Substitutions in a nanobody directed at DNA polymerase IV

The target was the UmuC domain of DNA polymerase IV from Picrophilus torridus.

Target sequence: IMLIDFDYFFAQVEEINDPSLKGKPVVVSVYSGRNERSGAVATSNYEARALGIKSGMPLYRALEIGKNRAVFLPIRKDFYQKYSDKIMDIISEYSEKMEIASIDEAYIDIDGNDCKIGIANEIKNRILNETGIKVSIGIGINKVIAKMAAEMAKPNGIKCISADETGEFLNNIKINDIPGIG

Starting nanobody, numbered sequentially along the chain: QVQLVESGGALVQPGGSLRLSCAASGFTSGIWSMRWYRQAPGKEREWVAGIFIRYGHTSYEDSVKGRFTISRDDARNTVYLQMNSLKPEDTAVYYCAALQRDPSNPNILYNYWGQGTQVTVSS

The two are predicted to dock like this:
């Protein structure tokens, strides 16, 4: 199973649309009311995450942290959907079956028992060249392992957890997930 | 039982027009997208145009923008590619492809291909 996850998707699309945003903390926001402080962070780029601004954070808190350092943009889902649709069509060429998990996430089944790193690189390169979007790819024996691998690969990376590695990987996670009491 | 059948390929002179059709049959659930690809002799298959069925959003490869138009007839489950101002470099076998939603889980998509139809642009 291969998971393709589009890195900081909404913020990344905004950066492509406006190159002056490159290198700046960028925050894409959902407004829930009629004032500038009501709402939540939808997506933040790496620079904004380094300031401590995360997805789901209340907008008023993100504004306090970002102050004059971060750029705050309203969400434009229909605009991002056009990029997502194109990327999903590219991904679909590599499998007879795919699952669209969200606007920025898809699973495909890849043949064989090995990590298909060559195919993963080809997918990343095609998406980058045809849309400008950077993605992270996780490969694992199932969807859970593939998603965990992708999280470890972010940003702009590829991670495979082979069948042989899965046992050690799961044991290490269980140890680290032991409650703080015990 | 799912089938995609392309038709309308022909020999046409440069500057001419042609309309390709892709008829979809055997689909028991919604189609996510329908797309046209082409493959010229000695080249790899390349994407040409696509339409997303739910929203009607269309997209085109740069070399065909302004010349080709993809459209859909909802009543007949058919997608068309109107090709205008045809050039010799448009000569290829044109393939239709469709992504179909799984009836039990609409987030799962299956990719299907047609057999292709030949378009030749030559004087």
């Amino acid at each position: 199973i291969m998971l393709i996850d589009f890195d900081y998707f909404f913020a990344q699309v905004e950066e492509i649309n406006d190159p002056s945003l490159k290198g700046k903390p960028v925050v894409v926001s959902v407004y829930s009311g009629r004032n500038e402080r009501s709402g939540a962070v939808a997506t933040s780029n790496y620079e904004a995450r380094a300031l401590g601004i995360k997805s789901g954070m209340p907008l008023y808190r993100a504004l306090e942290i970002g102050k004059n350092r971060a750029v705050f943009l309203p969400i434009r889902k229909d605009f991002y959907q056009k990029y997502s649709d194109k990327i999903m069509d590219i991904i679909s060429e590599y499998s007879e079956k795919m699952e669209i998990a969200s606007i920025d996430e898809a699973y495909i089944d890849i043949d064989g028992n090995d990590c298909k790193i060559g195919i993963a690189n080809e997918i990343k390169n095609r998406i980058l060249n045809e849309t400008g979007i950077k993605v992270s790819i996780g490969i694992g024996i199932n969807k859970v392992i593939a998603k965990m691998a992708a999280e470890m690969a972010k940003p702009n990376g590829i991670k495979c957890i082979s069948a042989d590695e899965t046992g050690e990987f799961l044991n290490n996670i269980k140890i680290n997930d032991i409650p703080g009491i015990g | 039982q799912v089938q995609l059948v392309e038709s309308g390929g022909a020999l046409v002179q440069p500057g001419g027009s042609l309309r390709l059709s892709c008829a979809a049959s055997g689909f028991t659930s919604g189609i996510w997208s329908m797309r046209w690809y082409r493959q010229a002799p000695g080249k790899e298959r390349e994407w040409v145009a696509g339409i997303f069925i739910r929203y009607g959003h269309t997209s085109y490869e740069d070399s065909v923008k302004g010349r080709f138009t993809i459209s859909r007839d909802d009543a007949r489950n058919t997608v068309y590619l109107q090709m205008n101002s045809l050039k010799p470099e448009d000569t290829a076998v044109y393939y239709c492809a469709a992504l179909q939603r799984d009836p039990s889980n609409p987030n799962i998509l299956y990719n299907y291909w047609g057999q292709g139809t030949q378009v030749t642009v030559s004087s």

All structures and binding changes described here were predicted by computation, not observed in experiments.

1. The first candidate changed S to K at position 59, in the binder's CDR2, where serine had made no lasting contact with the target. Predicted recognition of the target improved over the starting design, and this variant became the current lead. K59 lay against target K86, which binder W47 no longer touched. A meeting of two lysines did not readily explain the gain.

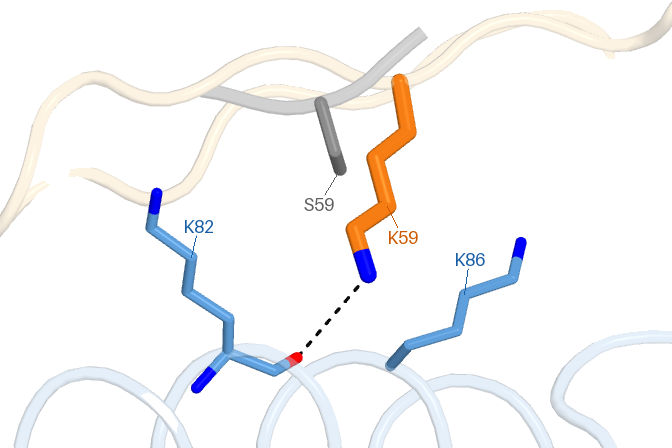
S to K at position 59, with the old side chain in gray, the new one in orange, and target K82 and K86 in blue. Only one of the repeated predictions is pictured each time, with dashes for its possible hydrogen bonds; some don't hold up in repeat predictions, and the text doesn't count them.

2. This candidate combined F to Y at position 52 (CDR2) with N to T at position 111 (CDR3). F52 had rested on target D85 and D89, while N111 had hydrogen-bonded to the backbone of target S92 and E96. Binding was expected to be on par with the current lead, which was retained. In a shifted pose, Y52 hydrogen-bonded to target E93 and the D89 backbone, and T111 held E96 but not S92. Losses elsewhere, including the salt bridge from binder R35 to target D89, may have offset the new bonds.

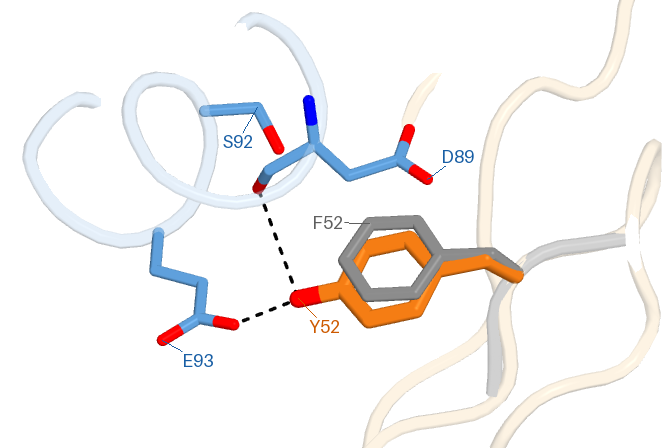
F to Y at position 52 near target D89, S92 and E93, with the old binder overlaid on the new pose.

3. I to N at position 108 replaced a CDR3 residue that had packed against target K97 and E99. The substitution was predicted to strongly disfavor complex formation and was dropped. No reliable binding pose emerged. The small, polar asparagine may have been a poor partner for the hydrocarbon stems of those charged side chains.

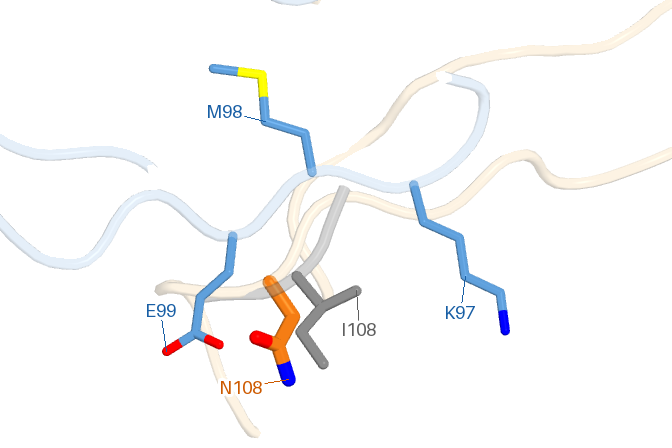
I to N at position 108, with target K97, M98 and E99.

4. F to K at position 52 removed the ring lying against target D85 and D89. Introducing it gave looser predicted binding, so F52 stayed. The binder could not be placed with confidence. Although lysine might seem suited to acidic neighbors, a flat, nonpolar surface apparently mattered more here than charge.

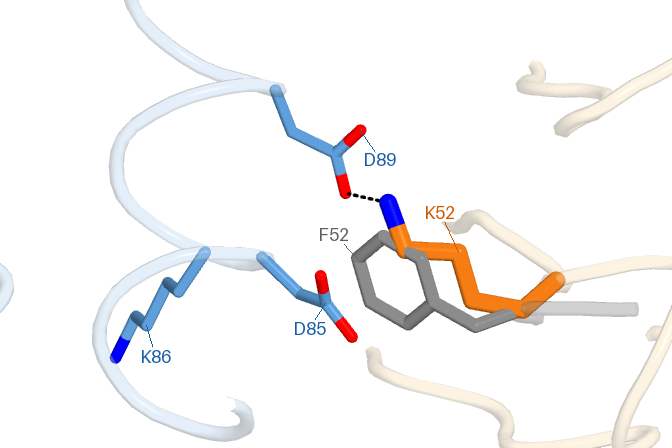
F to K at position 52, with target D85, K86 and D89.

5. W to L at position 32 altered a CDR1 residue that had touched target D85 and I100. Computed recognition was far poorer than in the current lead, and tryptophan was kept. The geometry of the complex was uncertain, but leucine was plausibly too small to span the target's helix and strand.

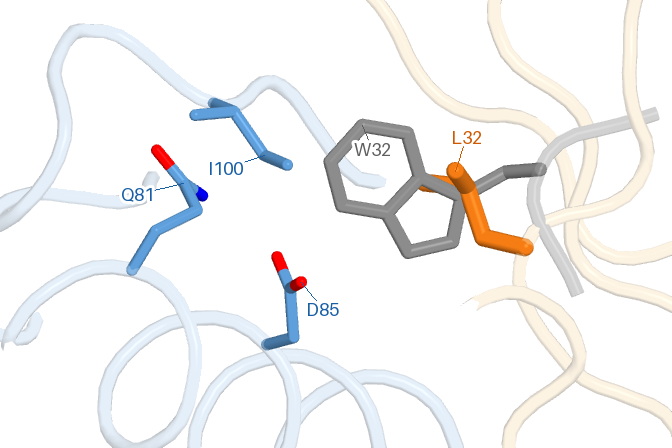
W to L at position 32, with target Q81, D85 and I100.

6. N to P at position 111 replaced a residue whose main chain had paired with that of target E96. The variant was expected to bind much more weakly than the current lead and was set aside. It yielded no dependable structure. Proline lacks an amide hydrogen and restricts the backbone, either of which could have disrupted the pairing.

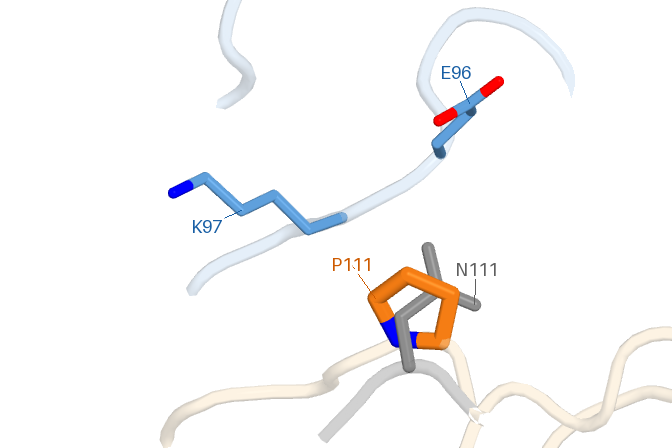
N to P at position 111 near target E96 and K97, with the old binder overlaid on the new pose.

7. F to W at position 52 enlarged the ring that had contacted target D85 and D89. In the model this greatly disfavored complex formation, and the current lead stood. No convincing pose was found. Aromatic character alone seemed insufficient, perhaps because the larger indole did not fit.

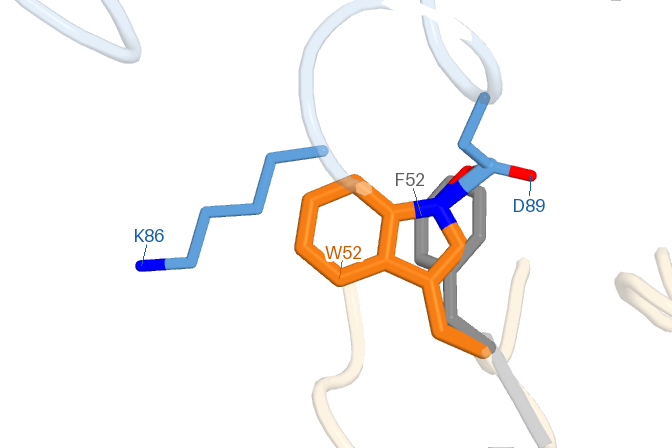
F to W at position 52 near target K86 and D89, with the old binder overlaid on the new pose.

8. The next substitution was L to Y at position 109, in CDR3. Leucine had lain against target I100 while its backbone hydrogen-bonded to that of target M98. With tyrosine introduced, predicted binding became far looser, and leucine was retained. The new contacts could not be established, but a long, rigid ring may have pushed the paired backbones apart.

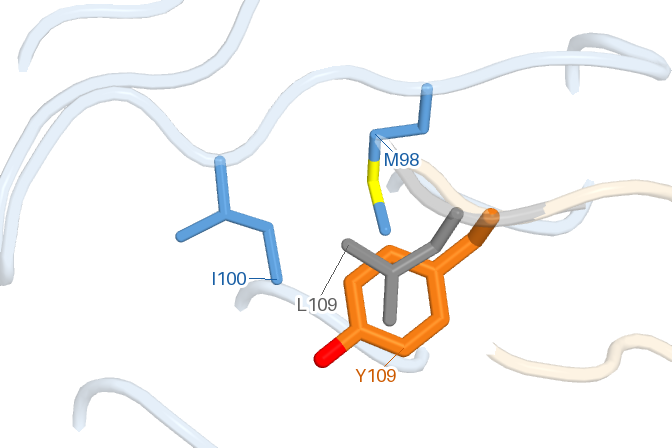
L to Y at position 109, with target M98 and I100.

9. This candidate joined H to R at position 57 (CDR2) with N to T at position 111. H57 had touched target K82, and N111 had bonded to target S92 and E96. Predicted recognition was greatly improved, and both substitutions entered the current lead. R57 lay against target K86, while T111 kept the main-chain pairing and exchanged the bond to S92 for one to the E96 backbone. Binder R54 gained a salt bridge to target D85 and binder W113 met target E96, although binder R35 lost its salt bridge to target D89. This rearrangement may have produced the gain, but neither substitution was tested alone, so neither could take the credit.

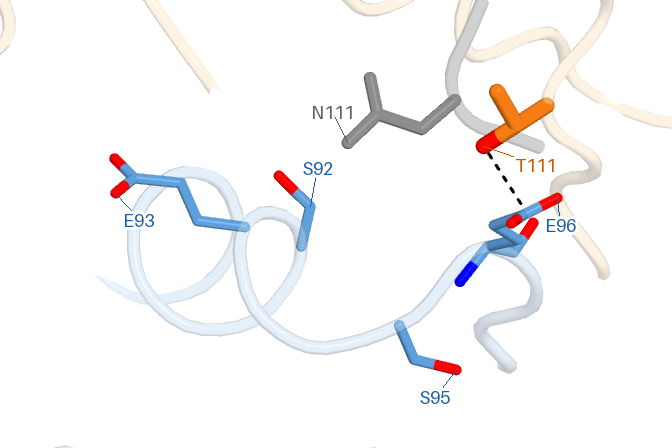
N to T at position 111, with target S92, E93, S95 and E96.

10. Y to W at position 110 changed the CDR3 ring resting on target K97. Much weaker binding than in the current lead was predicted, and the substitution was discarded. W110 still touched K97, but binder R54 lost its salt bridge to target D85 and binder W113 left target E96. These losses presumably outweighed new contacts made by binder W32 and R35.

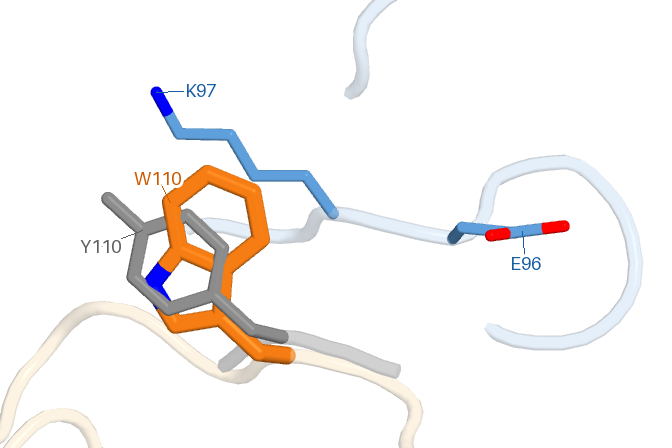
Y to W at position 110, with target E96 and K97.

11. W to Y at position 32 was paired with I to R at position 108. W32 had covered target D85, M88 and I100, and I108 had touched target K97 and E99. The pair was computed to strongly disfavor complex formation and was not kept. Y32 reached only I100, and binder R54 lost its salt bridge to D85. R108 formed a salt bridge with E99 but approached the positive target K143. Reduced packing, repulsion or both could have been responsible.

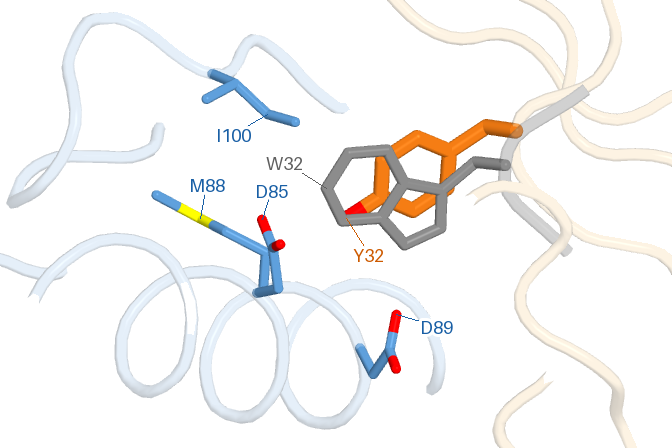
W to Y at position 32, with target D85, M88, D89 and I100.

12. F to Y at position 52 was now tried alone, in a lead where F52 rested on target D89. Adding the hydroxyl loosened predicted binding, so phenylalanine remained. Y52 still touched D89, but binder W32 lost target M88, binder Y55 lost its packing against target D85, and binder T111 lost a hydrogen bond to the target E96 backbone. The hydroxyl seemed to unsettle the surrounding fit without the compensating bonds seen in candidate 2.

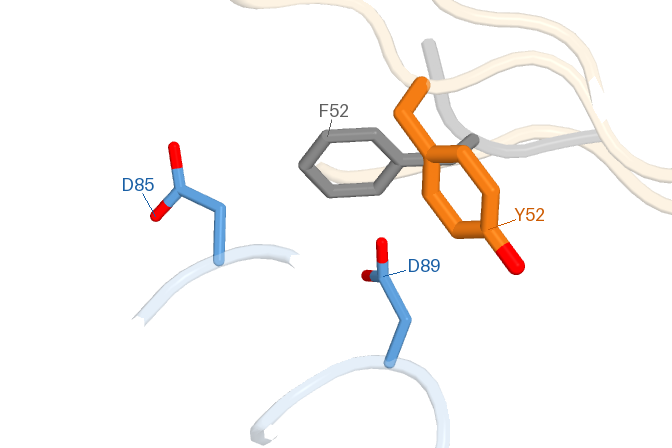
F to Y at position 52, with target D85 and D89.

13. Y to S at position 55 shortened a CDR2 residue that had packed against target D85 and hydrogen-bonded to it. Modelled recognition was far better, and the variant became the current lead. S55 hydrogen-bonded to target D89 instead. Binder R57 took over a salt bridge to target E130 from binder K59, despite nearing the positive target R126. In CDR3, L109 gained packing against target M98, while I108 lost target K97. The smaller side chain may have let CDR2 settle more favorably among the acidic residues.

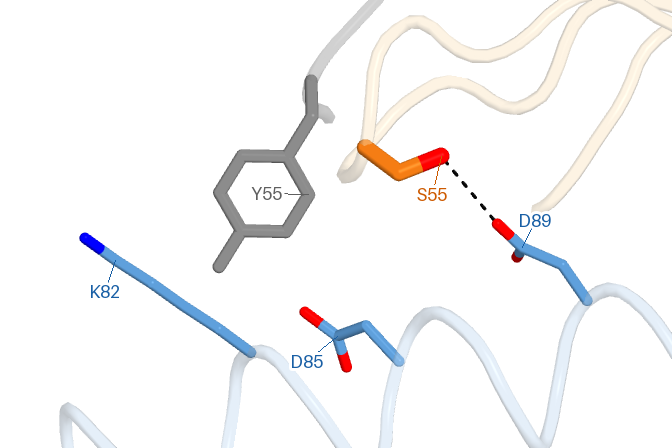
Y to S at position 55, with target K82, D85 and D89.

14. K to A at position 59 trimmed a side chain that by now formed a salt bridge with target E93, close to target R126. The variant was expected to bind more weakly than the current lead, and lysine was kept. A59 only grazed E93, binder L109 lost its packing against target M98, and binder W113 lost its hydrogen bond to target E96. Attraction to E93 probably outweighed any repulsion from R126.

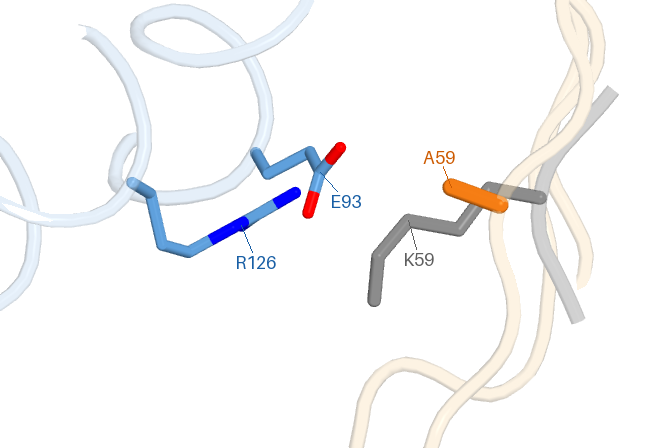
K to A at position 59, with target E93 and R126.

The best design carried Y to S at position 55, H to R at position 57, S to K at position 59 and N to T at position 111. It was predicted to bind far better than the starting nanobody, and its interface was modelled with confidence.

Final sequence: QVQLVESGGALVQPGGSLRLSCAASGFTSGIWSMRWYRQAPGKEREWVAGIFIRSGRTKYEDSVKGRFTISRDDARNTVYLQMNSLKPEDTAVYYCAALQRDPSNPNILYTYWGQGTQVTVSS

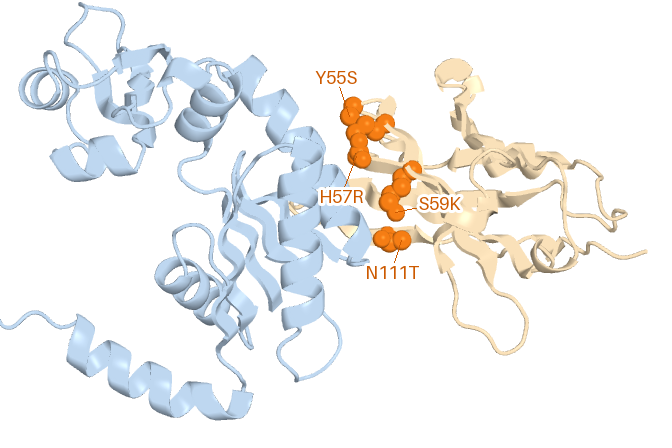
The whole final complex, with the target in pale blue, the binder in pale orange and the substituted side chains as orange spheres.

Against this target, the predictions favored a CDR3 running alongside target residues 96 to 100, with binder N107, L109 and T111 pairing through their backbones with target I100, M98 and E96, respectively. This stretch did best with aliphatic side chains at binder positions 108 and 109 and tyrosine at 110. In CDR1, the broad ring of W32 was preferred, reaching from target D85 and M88 across to I100.

Facing the target's acidic helical surface, the predictions favored a plain phenyl ring at binder position 52 and a small hydrogen-bonding residue at 55. Basic side chains at binder positions 54, 57 and 59 met target D85, D89, E93 and E130, although only position 59 was tested alone. The predictions argued against proline at 111, larger aromatic residues at 52, 109 and 110, lysine at 52, a polar residue at 108, and smaller side chains at 32 and 59.